The target is a DUF1059 domain-containing protein from Chloroflexota.

Target sequence: MPTQYVRCNWMLSLALDENGDPCRYMAQAETADDVVADVSKHIQSVHGIDPADLQNNIRAVTKPIRTKPLGTRAPGEH

Starting minibinder: SNSSLKEILLEFLEEEYKEQNGKLADFVKKIKEGEDEEPSEEDEAQIQSYMATIIKLLMMIKLLKAQ

Predicted structure:
Amino acid sequence: MPTQYVRCNWMLSLALDENGDPCRYMAQAETADDVVADVSKHIQSVHGIDPADLQNNIRAVTKPIRTKPLGTRAPGEH
Amino acid sequence: SNSSLKEILLEFLEEEYKEQNGKLADFVKKIKEGEDEEPSEEDEAQIQSYMATIIKLLMMIKLLKAQ
Repeated sequence: MPTQYVRCNWMLSLALDENGDPCRYMAQAETADDVVADVSKHIQSVHGIDPADLQNNIRAVTKPIRTKPLGTRAPGEH
Repeated sequence: SNSSLKEILLEFLEEEYKEQNGKLADFVKKIKEGEDEEPSEEDEAQIQSYMATIIKLLMMIKLLKAQ
């Protein structure tokens, strides 16, 4: 399975980091479920926004990382 | 009365919310099908625009339902 990711600022374009720049947080995981959980925790704990109703939208914009095909490694490689 | 207006407005907002969700899904599907790379700045801006609208609609719906 390719690694999945989403950027916080795709949901919250106005959210800022401590320097006043757009938030650059990126959640990455092996499954969309884990990505959604990761970025939801970030949005709530860092920006104070309740992520409960955004779960489907976050999943909808979660993308695989495609810098290289994940299936190019030999079977059994760690 | 307030109750009747609330129901009319909720129906409107929920329909708009559904429409915007559909547009976001269609846009992201097109990106996933056409490219293996990160979204361009223009594509990110479009995603951000859909999400900003969706979040505003969602907040208005939640506010009305809480009354």

All structures and outcomes here are computed rather than measured, with each effect judged by comparing predicted interfaces.

Q: What does the replacement N21D do in the binder's first helix?

A: The modelled interaction stays about the same, so the starting design remains the current lead. Asparagine and aspartate both hydrogen-bond to target N57. They are alike in size and each offers an acceptor oxygen, which may be why the added charge matters little.

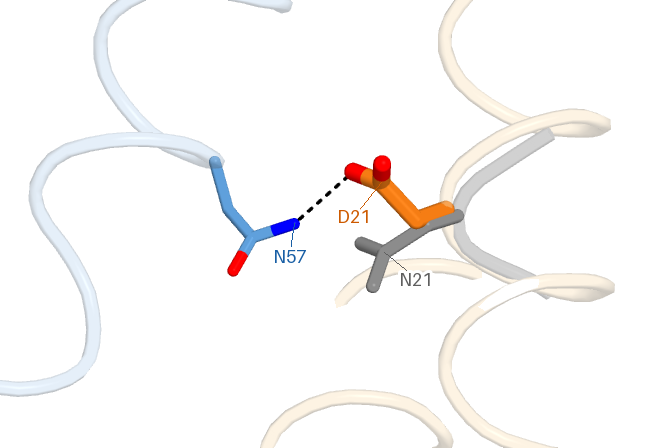
Binder N21D beside target N57, with the old side chain gray, the new one orange and the target residue blue. Dashes in these pictures mark polar contacts in a single prediction; the text follows the consensus of the predictions, so the two can differ.

Q: What about E37D, in the loop between the binder's helices?

A: The modelled interaction gets stronger, and E37D is carried forward. Glutamate only grazes target K63 and R66. Aspartate uses its backbone to hydrogen-bond with target Y5 and K63, rests against I65 and R66, and bonds to the backbone of R66. Being one carbon shorter probably lets it settle closer to the target's chain.

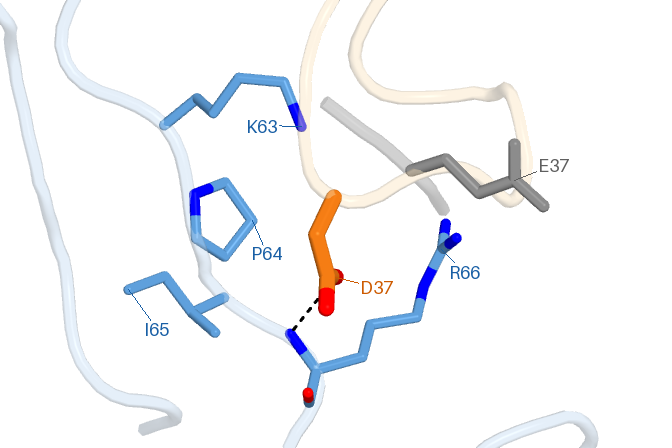
Binder E37D with target K63, P64, I65 and R66.

Q: How does L58F fare in the binder's second helix?

A: It makes the modelled interaction far weaker and is dropped. Both side chains lie against target D53, so the contacts alone do not explain the loss. A rigid aromatic ring may be too bulky here.

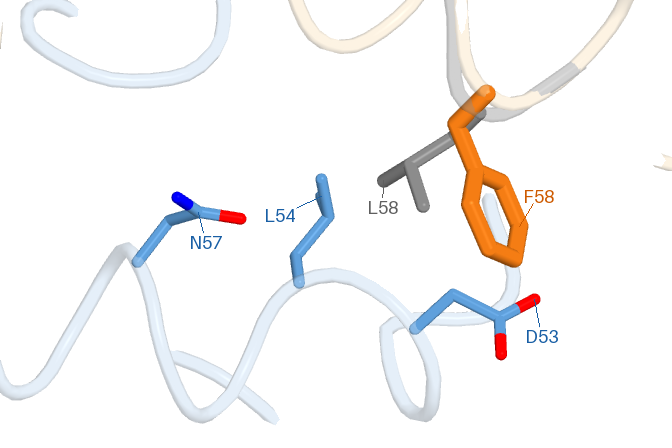
Binder L58F with target D53, L54 and N57.

Q: What happens with G34D in the binder's loop?

A: There is little change in the modelled interaction, and glycine stays. Its backbone hydrogen bond to target R66 disappears with aspartate, which finds no lasting partner. Binder Q48 also loses its bond to target N9, suggesting that neither bond is decisive in this design.

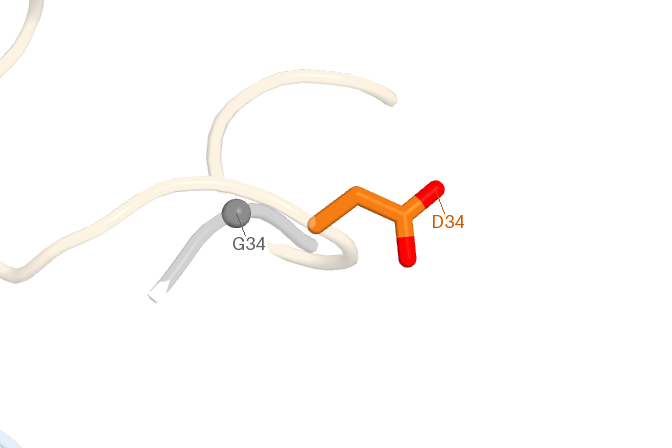
Binder G34D, with no target residue near enough to be drawn.

Q: What comes of E33L in the binder's first helix?

A: The modelled interaction weakens, so the current lead stands. Glutamate has no steady partner, whereas leucine reaches target W10, V61 and K63. Binder E44 and K62 gain salt bridges to target R73 and D50, and binder M51 meets target V61. However, binder V28, I31 and K32 lose their respective contacts with target V61, K63 and T62. The new hydrophobic contact seems to come at the cost of unseating the first helix.

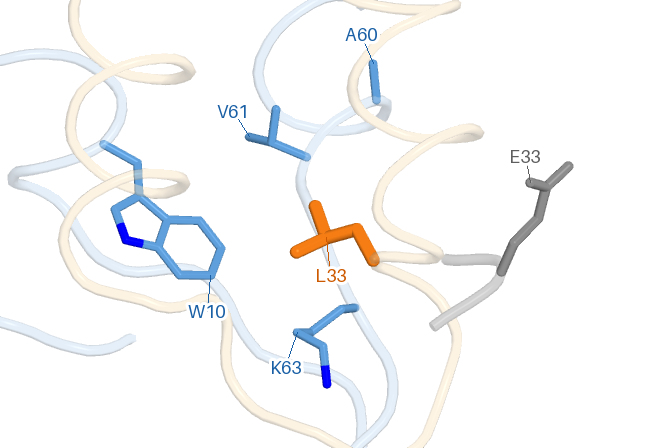
Binder E33L with target W10, A60, V61 and K63, the old binder overlaid on the new pose.

Q: How do E35H in the binder's loop and I55Y and L58K in its second helix work together?

A: The modelled interaction is much weaker, and none is kept. Beforehand, binder E35 brushes target R66, while binder I55 and L58 sit against target L54 and D53. Afterwards, the binder cannot be placed reliably. Swapping two aliphatic side chains for a large ring and a charge may spoil the helix's fit, but this round cannot single out a cause.

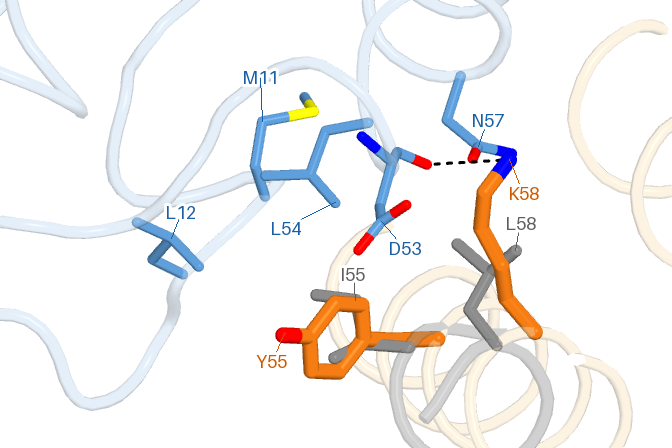
Binder I55Y and L58K with target M11, L12, D53, L54 and N57.

Q: What follows from V28M in the binder's first helix and L63A in its second?

A: This pair strengthens the modelled interaction, and both join the current lead. Methionine keeps valine's contact with target V61, while binder position 63 has no steady target contact either way. Binder M51 now reaches V61 too, though binder Q48 slips off target W10. A longer, flexible side chain may improve the hydrophobic packing around V61, but the two replacements are not tested separately.

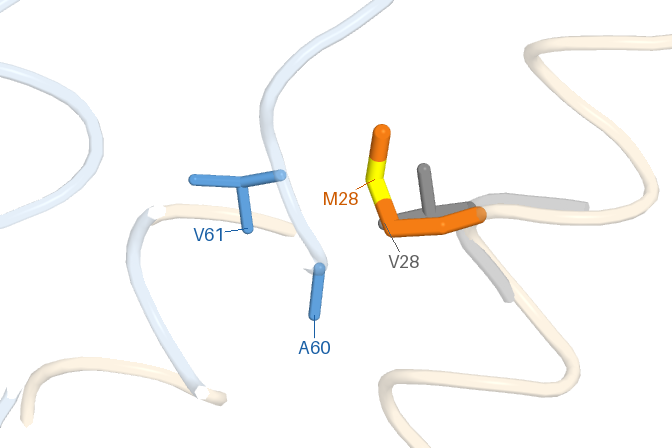
Binder V28M with target A60 and V61.

Q: And Y17F with G22A, both in the binder's first helix?

A: The modelled interaction holds about level, and the pair is set aside. Tyrosine lightly touches target D53 and N57, and phenylalanine, lacking the hydroxyl, only skims N57. Neither glycine nor alanine at binder position 22 engages the target.

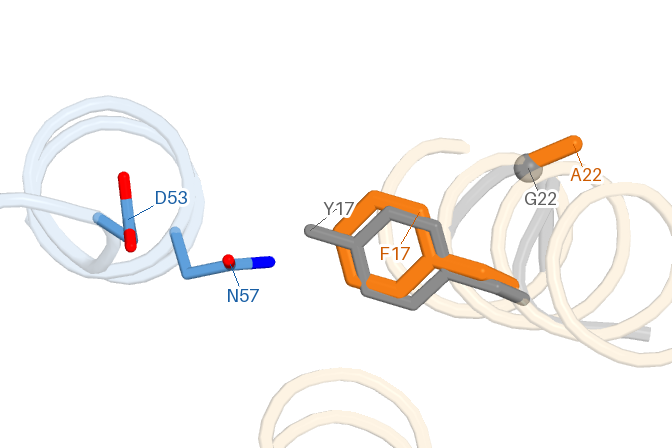
Binder Y17F and G22A with target D53 and N57.

Q: What is the effect of I31E in the binder's first helix?

A: It leaves the modelled interaction much as it was, so isoleucine remains. Both residues lean on target K63, and binder Q48 regains its contact with target W10. Glutamate could in principle pair with the lysine's charge, but no salt bridge appears.

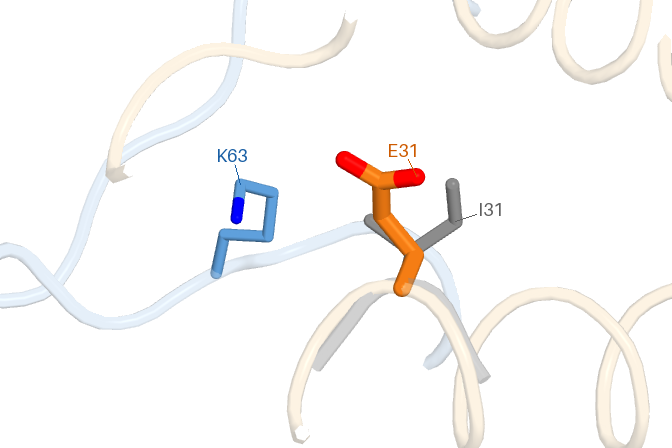
Binder I31E with target K63.

Q: What does N21S do in the same helix?

A: The modelled interaction grows stronger, and serine is adopted. It hydrogen-bonds to target N57 just as asparagine does, but its neighbours change. Binder Y17 now bonds to N57 and rests against it, and binder M28 reaches target A60, although binder K62 loses its salt bridge to target D53. Since the similarly sized aspartate made little difference, serine's smaller size may be what lets the helix nestle in.

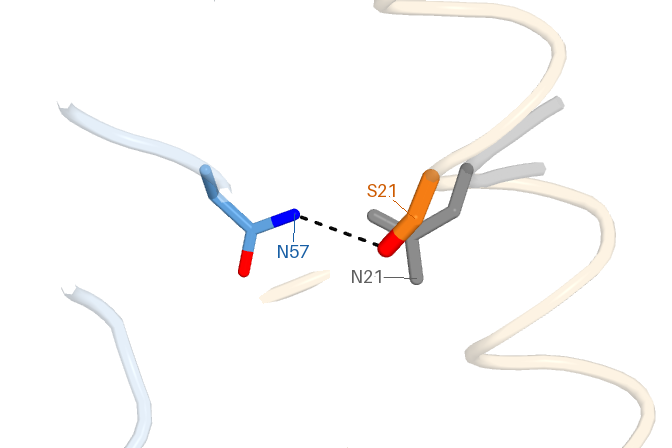
Binder N21S with target N57.

Q: How does the binder respond to E14K and Y17F in its first helix, plus L58V in its second?

A: The result is a stronger modelled interaction, and all three are carried forward. Binder position 14 has no steady target contact before or after. Phenylalanine gives up tyrosine's hydrogen bond to target N57 but still lies against it, now joined by binder L24. Valine keeps leucine's contacts with target D53 and L54. A preference for compact residues there would fit the L58F result, though no single replacement can take the credit.

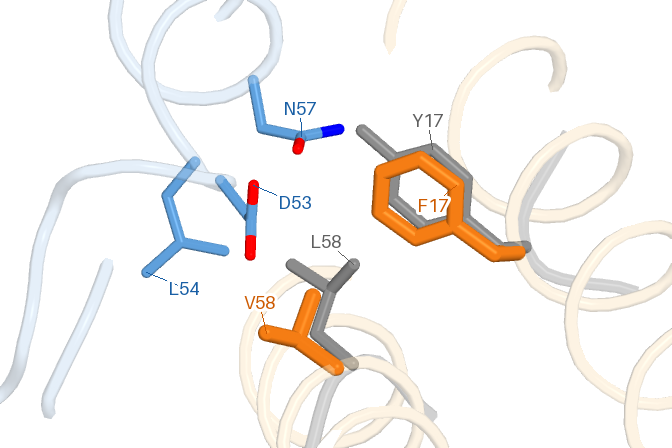
Binder L58V and Y17F with target D53, L54 and N57.

Q: What about I47M in the binder's second helix?

A: The modelled interaction is essentially unchanged, and the current lead stays. Either hydrophobic side chain sits against target W10. Elsewhere, binder L24 gains a contact with target A60, while binder D37 loses its hold on target T67, changes that may offset each other.

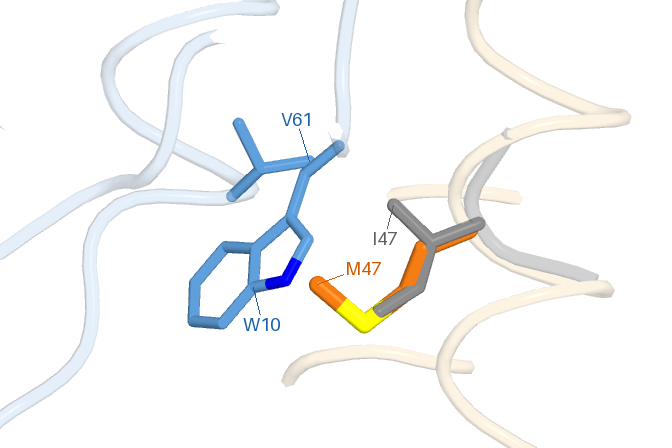
Binder I47M with target W10 and V61.

Q: What happens when D36N removes a charge from the binder's loop?

A: The modelled interaction hardly shifts, so aspartate is retained. Its backbone hydrogen bond to target K63 fades to a light touch with asparagine, and binder P39 also comes away from K63. These contacts appear dispensable here.

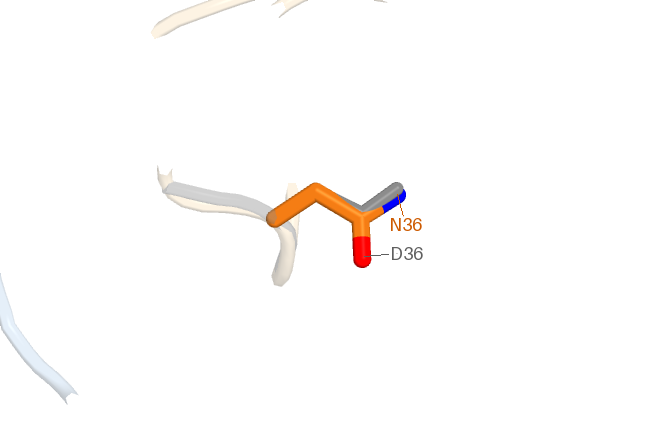
Binder D36N, with no target residue close enough to show.

Q: What do I31V in the binder's first helix, D36E in its loop and E41D in its second helix add up to?

A: Together they give about the same modelled interaction, and none is adopted. Valine only grazes target K63, where isoleucine makes fuller contact, and binder position 36 keeps its backbone bond to that lysine. Binder E41 touches target G76 and H78 and hydrogen-bonds to H78, all of which aspartate gives up at little apparent cost.

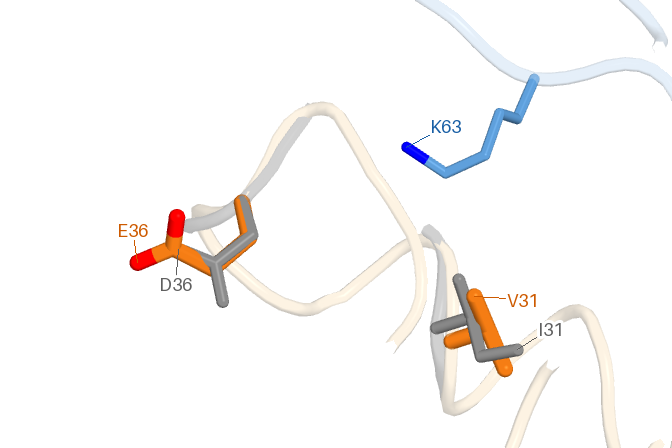
Binder D36E and I31V with target K63.

Q: How do Q48W and I54E fare in the binder's second helix?

A: The modelled interaction becomes far weaker, and both are discarded. In the current lead, binder Q48 bonds to the backbone of target N9 and lies against W10 and S13, while binder I54 touches target N57. The variant has no dependable pose from which to read contacts. Tryptophan might crowd its site, or glutamate might bury a charge, and this round cannot tell these apart.

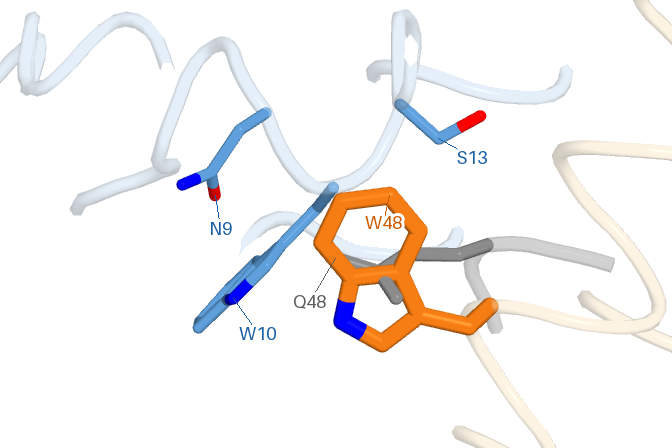
Binder Q48W with target N9, W10 and S13.

Q: What comes of F17I in the binder's first helix, D37A in its loop and I54L in its second helix?

A: They weaken the modelled interaction and are not kept. Binder position 17 loses touch with target N57, while binder position 54 maintains it. By now D37 hydrogen-bonds to target Y5, K63, R66, T67 and K68, and alanine retains only the backbone bond to K63. Binder D36 also loses its bond to K63. The missing carboxylate is a plausible cause, although the other replacements may contribute.

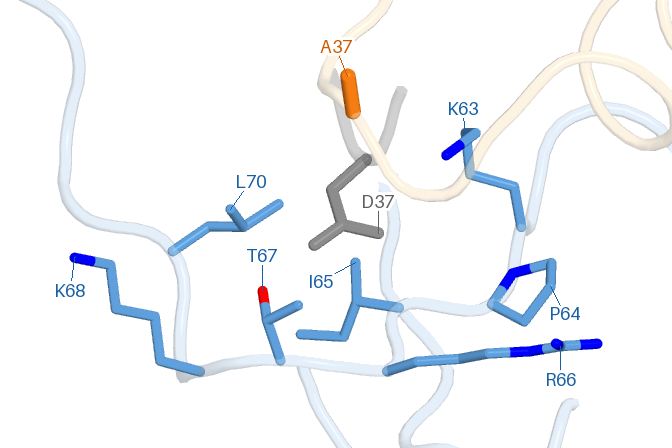
Binder D37A with target K63, I65, R66, T67 and K68.

Q: What about E38V in the binder's loop with E41H in its second helix?

A: No clear change shows in the modelled interaction, so both glutamates stay. Valine gives up salt bridges to target R7 and R73 and a contact with L70, merely brushing Y5. Histidine loses the contacts with target G76 and H78, and binder D37 loses its bond to target K68. In possible compensation, binder E44 pairs with target R7 and binder G34 bonds to target R66.

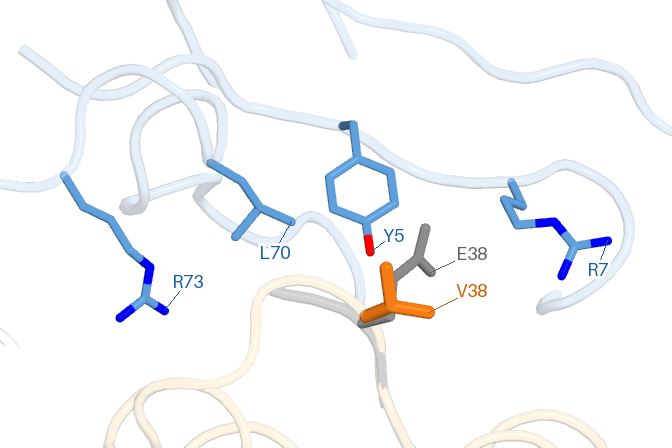
Binder E38V with target Y5, R7, L70 and R73.

Q: What does E44L do in the binder's second helix?

A: The modelled interaction comes out about equal, and the current lead is unchanged. Glutamate hydrogen-bonds to target W10 and G76 and forms a salt bridge with R73. Leucine preserves only the packing against W10. Binder I31 and P39 also part from target K63, and binder E38 from target L70. The contacts do not explain why these losses cost so little.

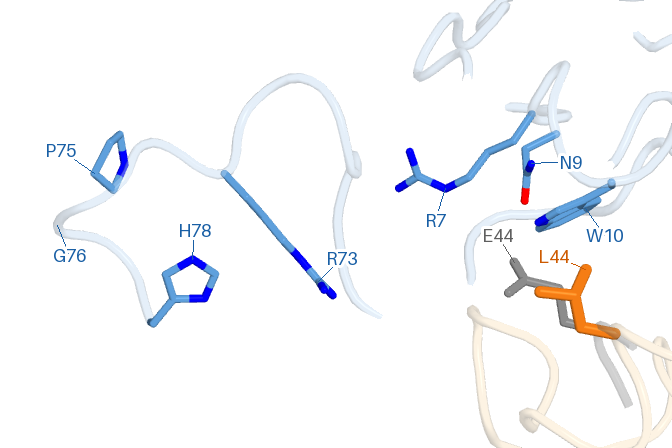
Binder E44L with target R7, W10, R73 and G76.

The best design overall carries E14K, Y17F, N21S, V28M, E37D, L58V and L63A. Its interface is confidently predicted, and its modelled interaction is far stronger than the starting design's.

Final sequence: SNSSLKEILLEFLKEEFKEQSGKLADFMKKIKEGEDDEPSEEDEAQIQSYMATIIKLVMMIKALKAQ

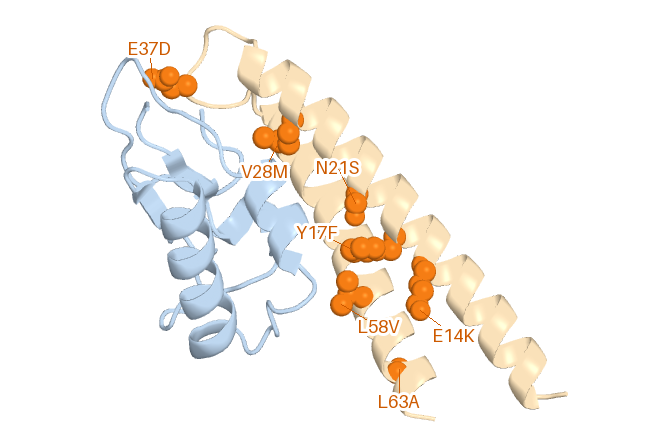
The whole final complex, with the target pale blue, the binder pale orange and side chains that differ from the start as orange spheres.

The predictions favor a binder whose loop hydrogen-bonds along the target's stretch from K63 to K68, with aspartate at binder position 37, and whose first helix offers a small serine at position 21 to target N57. Each of these helps as a single replacement. The favored design also covers target A60, V61, M11 and W10 with hydrophobic side chains at binder positions 24, 28, 47 and 51. It sets binder F17 and I54 against target N57, binder Q48 by target N9, and binder I55 and a compact V58 against target L54. The support for M28, F17 and V58 comes only from combined replacements.

The predictions argue against phenylalanine at binder position 58 and leucine at 33. With less certainty about the individual cause, they also discourage bulky or charged replacements at 48, 54, 55 and 58, and alanine at 37. The binder's acidic side chains at 36, 38, 41 and 44 look more negotiable, suggesting that close fit matters more to this target than extra salt bridges.